Researcher: The target is an EscG/YscG/SsaH family type III secretion system needle protein co-chaperone from Parashewanella.

Target sequence: MMESEDKRLLVEAAVAAGNHGLKKQAYAMIKVFPELILDEEDRKICTSVIYFALNEASKAVSELQSCNSEAAQALRVLFSGPISSQKQKEVLSNKLIAVRS

Starting nanobody, numbered sequentially: QVQLQESGGGLVQAGGSLRLSCTASGRTFLILLMGWFRQAPGKDREFVAAINVANGSTDNAGSVKGRFTISRDNAKNTVYLQMNSLKPEDTAVYYCAAIVLDFGSGLEVSGYWGQGTQVTVSS

Modeller: All structures and outcomes here are computed predictions, and none is measured in an assay.

Researcher: Is binding enhanced by S57V in the binder's CDR2?

Modeller: No, predicted binding is essentially unaltered. Serine and valine both just graze target I83, so the extra hydrophobicity seems to go unused. The starting design remains the running best.

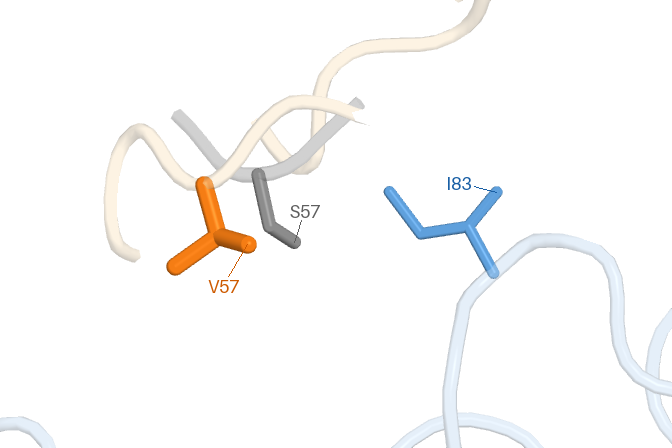
S57V beside target I83, with the old side chain gray, the new one orange and target residues blue. These views use one predicted model apiece and draw its polar contacts as dashes; the text goes by what most predictions agree on, which may be fewer bonds.

Researcher: Is the L30D version, edited in CDR1, a better binder than the running best?

Modeller: No, it's predicted to be poorer. Leucine rests against target E12, whereas aspartate puts a negative charge near that glutamate, probably repelling it. Binder R27 gains a salt bridge to target E5, but binder F103 loses touch with target S4. L30 stays.

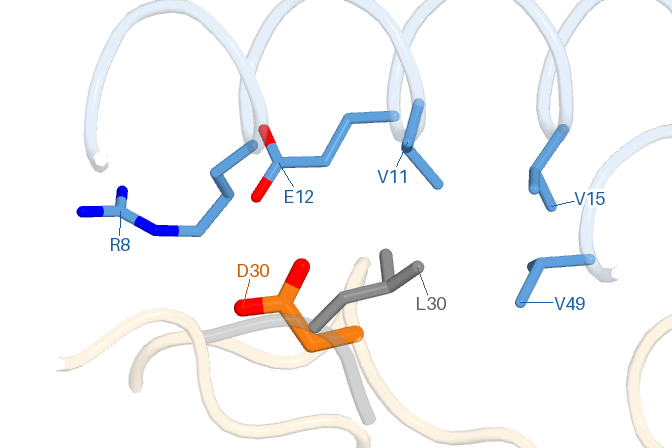
L30D with target R8, V11, E12, V15 and V49.

Researcher: Does F103R in CDR3 give better affinity?

Modeller: No, far poorer predicted affinity, so F103 stays. Phenylalanine lies against target S4, K7, R8 and V11, and its backbone hydrogen-bonds to S4. With arginine, the binder cannot be placed reliably. Trading a nonpolar ring for a positive charge beside K7 and R8 is a plausible cause.

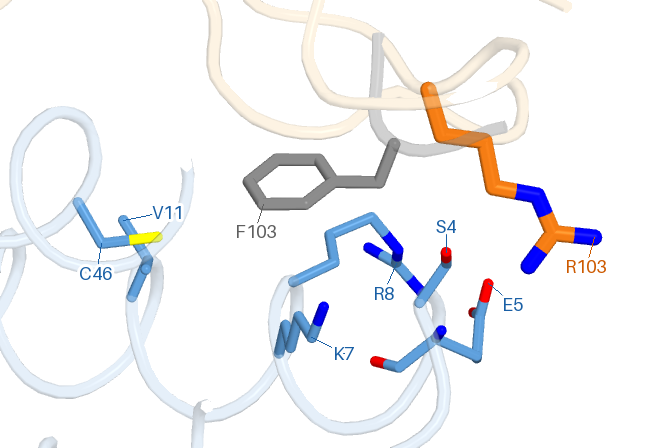
F103R with target S4, K7, R8 and V11.

Researcher: True or false: N55Q in CDR2 changes binding very little.

Modeller: True, as modelled. Glutamine keeps the contact with target F52 and adds a hydrogen bond to the target's own N55, to no clear benefit. The running best stands.

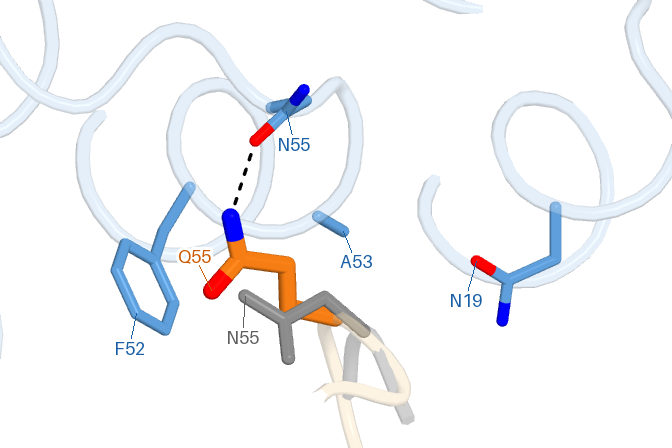
N55Q with target N19, F52, A53 and N55.

Researcher: Give me a call on F29I, A54V, L101W and L107F together: keep, cut or indifferent?

Modeller: Cut; predicted binding worsens sharply. Originally, binder F29 skims target R8, A54 meets target N19 and A53, and both CDR3 leucines touch target I45. The variant has no dependable binding arrangement. Larger rings might crowd I45, but no single edit can be blamed.

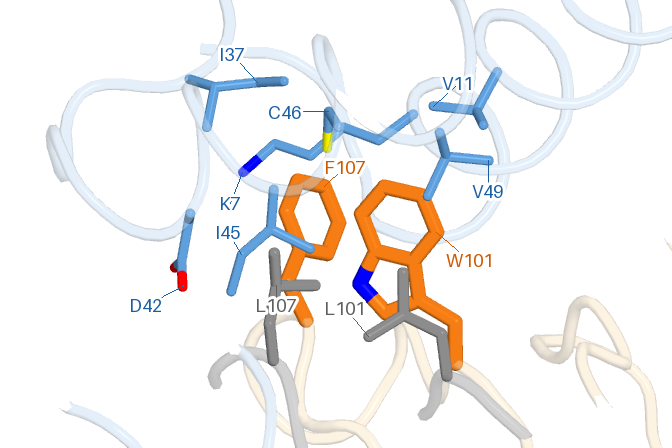
L107F and L101W with target D42, I45, C46 and V49.

Researcher: Is binding enhanced by F29W, A54V, D59H and G111V combined?

Modeller: No, it's greatly diminished in the prediction, and the set is dropped. Binder D59 originally forms a salt bridge with target K89, while G111 brushes target K95 and L96. The new complex is too uncertain to read. A54V appears in both of these combinations, but is not isolated.

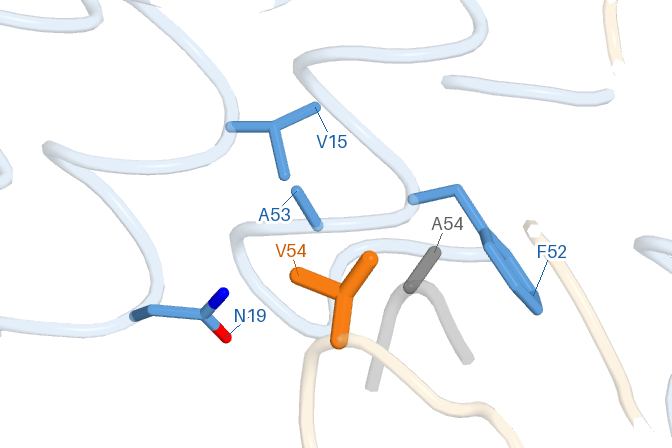
A54V with target V15, N19, F52 and A53.

Researcher: Is the A97Y version, edited at the base of CDR3, a better binder?

Modeller: No, they're predicted to be on par. Alanine touches target L96, while tyrosine only grazes target I83. New contacts from binder F47 and D59 to target S84 may offset the loss. A97 stays.

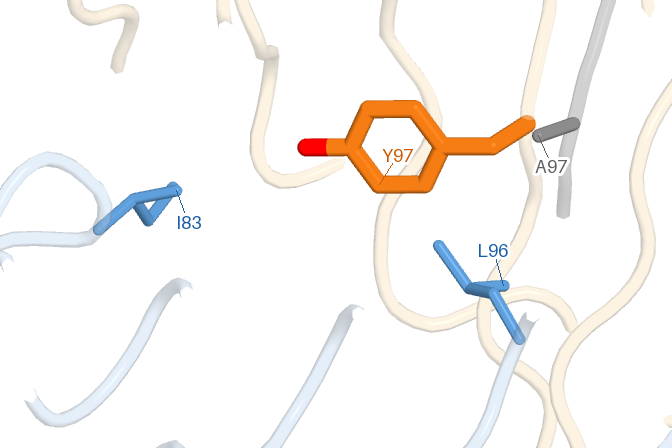
A97Y with target I83 and L96.

Researcher: Does D59Y in CDR2 give better affinity?

Modeller: No, poorer computed affinity. Aspartate touches target I83 and S84 and pairs with K89. Tyrosine exchanges all that for contact with S85, suggesting a ring is a poor substitute for the compact carboxylate. D59 stays.

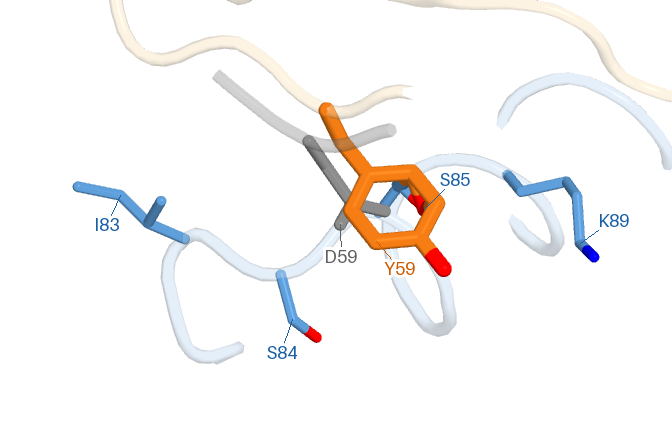
D59Y with target I83, S84, S85 and K89.

Researcher: True or false: N52S in CDR2 changes binding very little.

Modeller: False; predicted binding improves. Serine retains the contact with target F52 and gives up I83, while binder D59 gains a hydrogen bond to target S84. The smaller residue may let that region settle more favorably. N52S joins the running best.

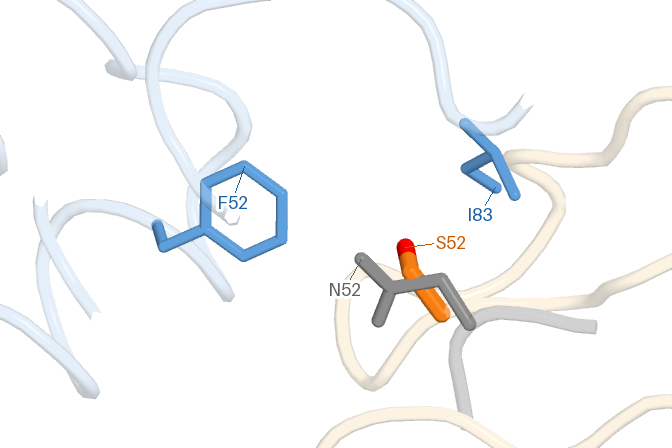
N52S with target F52 and I83.

Researcher: Keep, cut or indifferent on A50G in CDR2?

Modeller: Indifferent; predicted binding is flat, and A50 stays. Alanine's methyl meets target I83, whereas glycine just skims Q88. Binder D59, V109 and W113 each lose a hydrogen bond, so the contacts don't explain the tie.

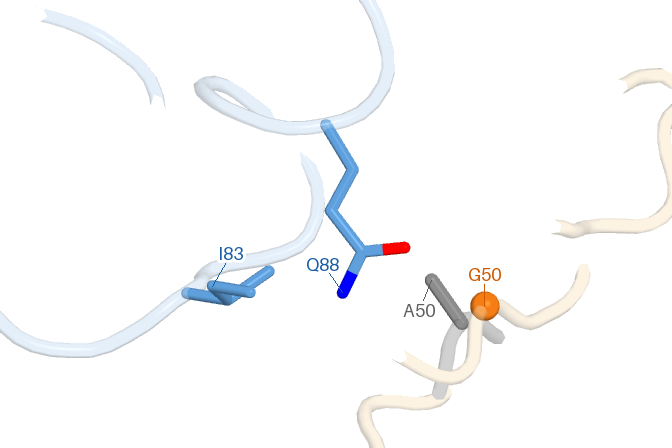
A50G with target I83 and Q88.

Researcher: Is binding enhanced by D59W?

Modeller: No, predicted binding is greatly diminished. In the running best, aspartate hydrogen-bonds to both the backbone and side chain of target S84. Tryptophan keeps only the contact with I83. As with tyrosine, bulk apparently cannot replace the polar interactions, so D59 remains.

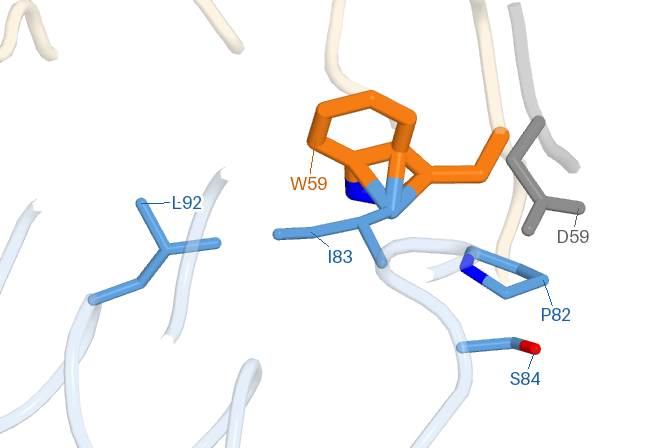
D59W with target P82, I83, S84 and L92.

Researcher: Is the G104P version, edited in CDR3, a better binder?

Modeller: No, it's expected to be far poorer. Glycine's backbone hydrogen-bonds to target S4, and proline loses that bond. It lacks an amide hydrogen and restricts the backbone, which may shift the binder: L33 also loses target L92, and D59 its bonds to target S84. G104 stays.

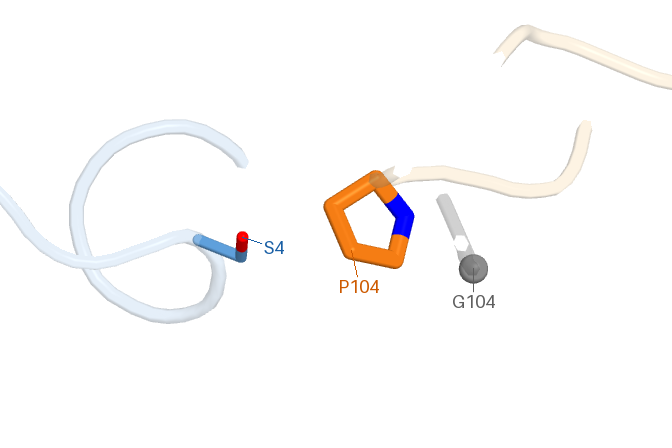
G104P with target S4.

Researcher: Do F29W, F103Y, G104A and Y112W together give better affinity?

Modeller: No, far poorer predicted affinity, so none is kept. Binder W29 makes fuller contact with target R8, and W112 still touches target V99. However, Y103 loses target V11, and positions 103 and 104 both lose their backbone bonds to target S4. Binder V109 and W113 lose hydrogen bonds too. This fits a sensitive CDR3 tip, though the edits cannot be separated.

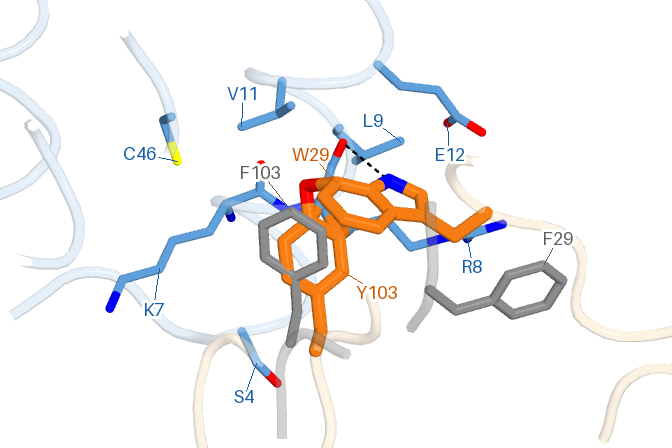
F103Y and F29W with target S4, K7, R8, V11 and E12.

Researcher: True or false: A54L in CDR2 changes binding very little.

Modeller: False; computed binding improves. In the running best, alanine touches only target F52 and A53. Leucine also reaches V15, V49 and F79, and its backbone hydrogen-bonds to N19. Filling this hydrophobic pocket likely outweighs binder L32 losing target V49. Valine is shorter and branches nearer the backbone, so it need not behave alike. A54L is carried forward.

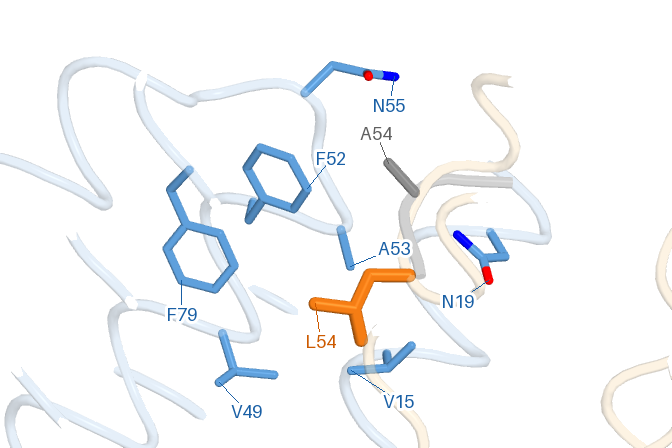
A54L with target V15, N19, V49, F52, A53 and F79.

Researcher: Keep, cut or indifferent on N55G?

Modeller: Cut; predicted binding worsens. Binder N55 now touches target F52 and A53 and hydrogen-bonds to target N55. Glycine retains only a glancing contact with F52, and binder L54 loses target N19 and A53. Since glutamine was tolerated earlier, an amide side chain here may help steady the loop.

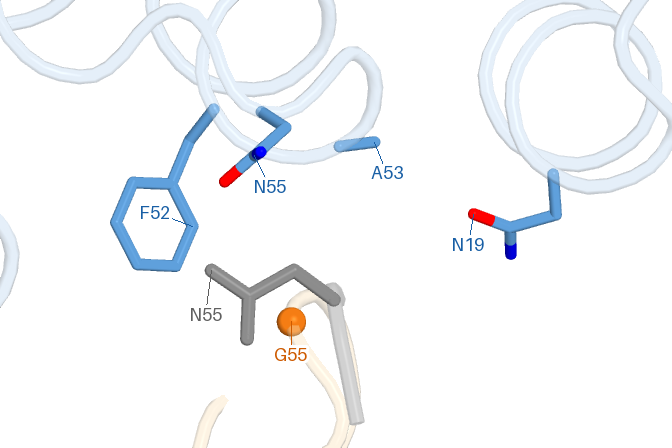
N55G with target N19, F52, A53 and N55.

Researcher: Is binding enhanced by T28L and I31P in CDR1, combined with D102S and G111N in CDR3?

Modeller: Yes, enhanced in the prediction, and all four are kept. Binder L28 adds target S4 to threonine's contact with E5. N111 hydrogen-bonds to the backbone of target L92, where glycine only brushed K95 and L96. Positions 31 and 102 make no consistent contact before or after. Framework F37 and F47 gain target L92 and K89 respectively, while binder D59 loses its bonds to target S84 and A97 loses target L96. The credit belongs to the set.

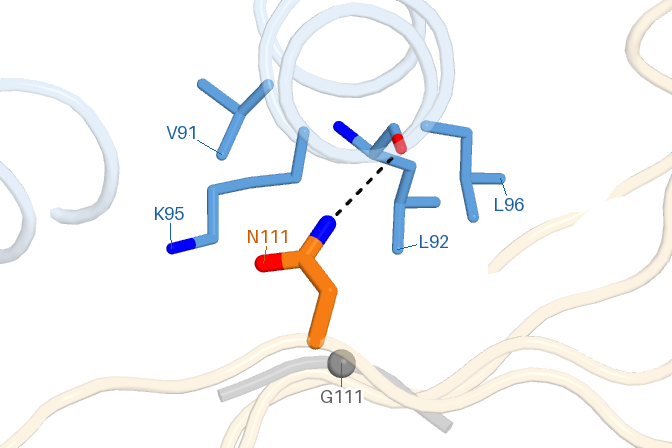
G111N with target V91, L92, K95 and L96.

Researcher: Which design is best overall?

Modeller: The one carrying T28L, I31P, N52S, A54L, D102S and G111N. It is predicted to bind far better than the start, with a confidently modelled interface.

Final sequence: QVQLQESGGGLVQAGGSLRLSCTASGRLFLPLLMGWFRQAPGKDREFVAAISVLNGSTDNAGSVKGRFTISRDNAKNTVYLQMNSLKPEDTAVYYCAAIVLSFGSGLEVSNYWGQGTQVTVSS

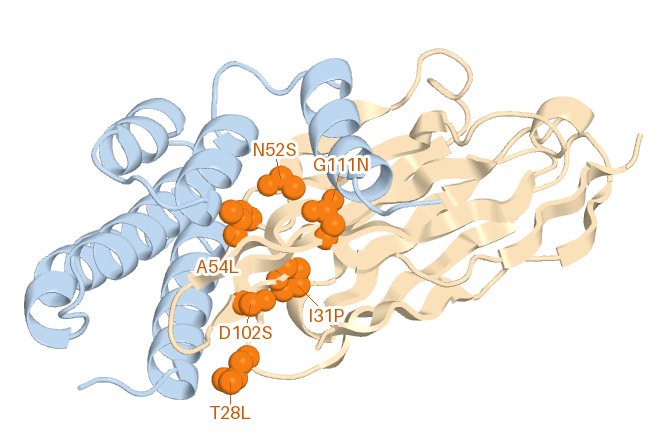
The whole final complex, with the target pale blue, the binder pale orange and side chains that differ from the start as orange spheres.

Researcher: What does this target want from a binder?

Modeller: The predictions favor nonpolar contacts supported by hydrogen bonds. In CDR2, they favor leucine at 54 for the pocket of target V15, V49, F52 and F79, a small serine at 52, an amide at 55, and aspartate at 59, which ends up bonded to target S85. In CDR3, they favor F103 against target K7, R8 and V11, with G104 bonding to target S4.

Binder L101 and L107 cover target I45, V109 meets target A71, A74 and L75, and I99 and N111 engage target L92, though none of these is varied alone.

The predictions argue against an acid at binder position 30 beside target E12, arginine at 103, proline at 104, glycine at 55 and large aromatics at 59.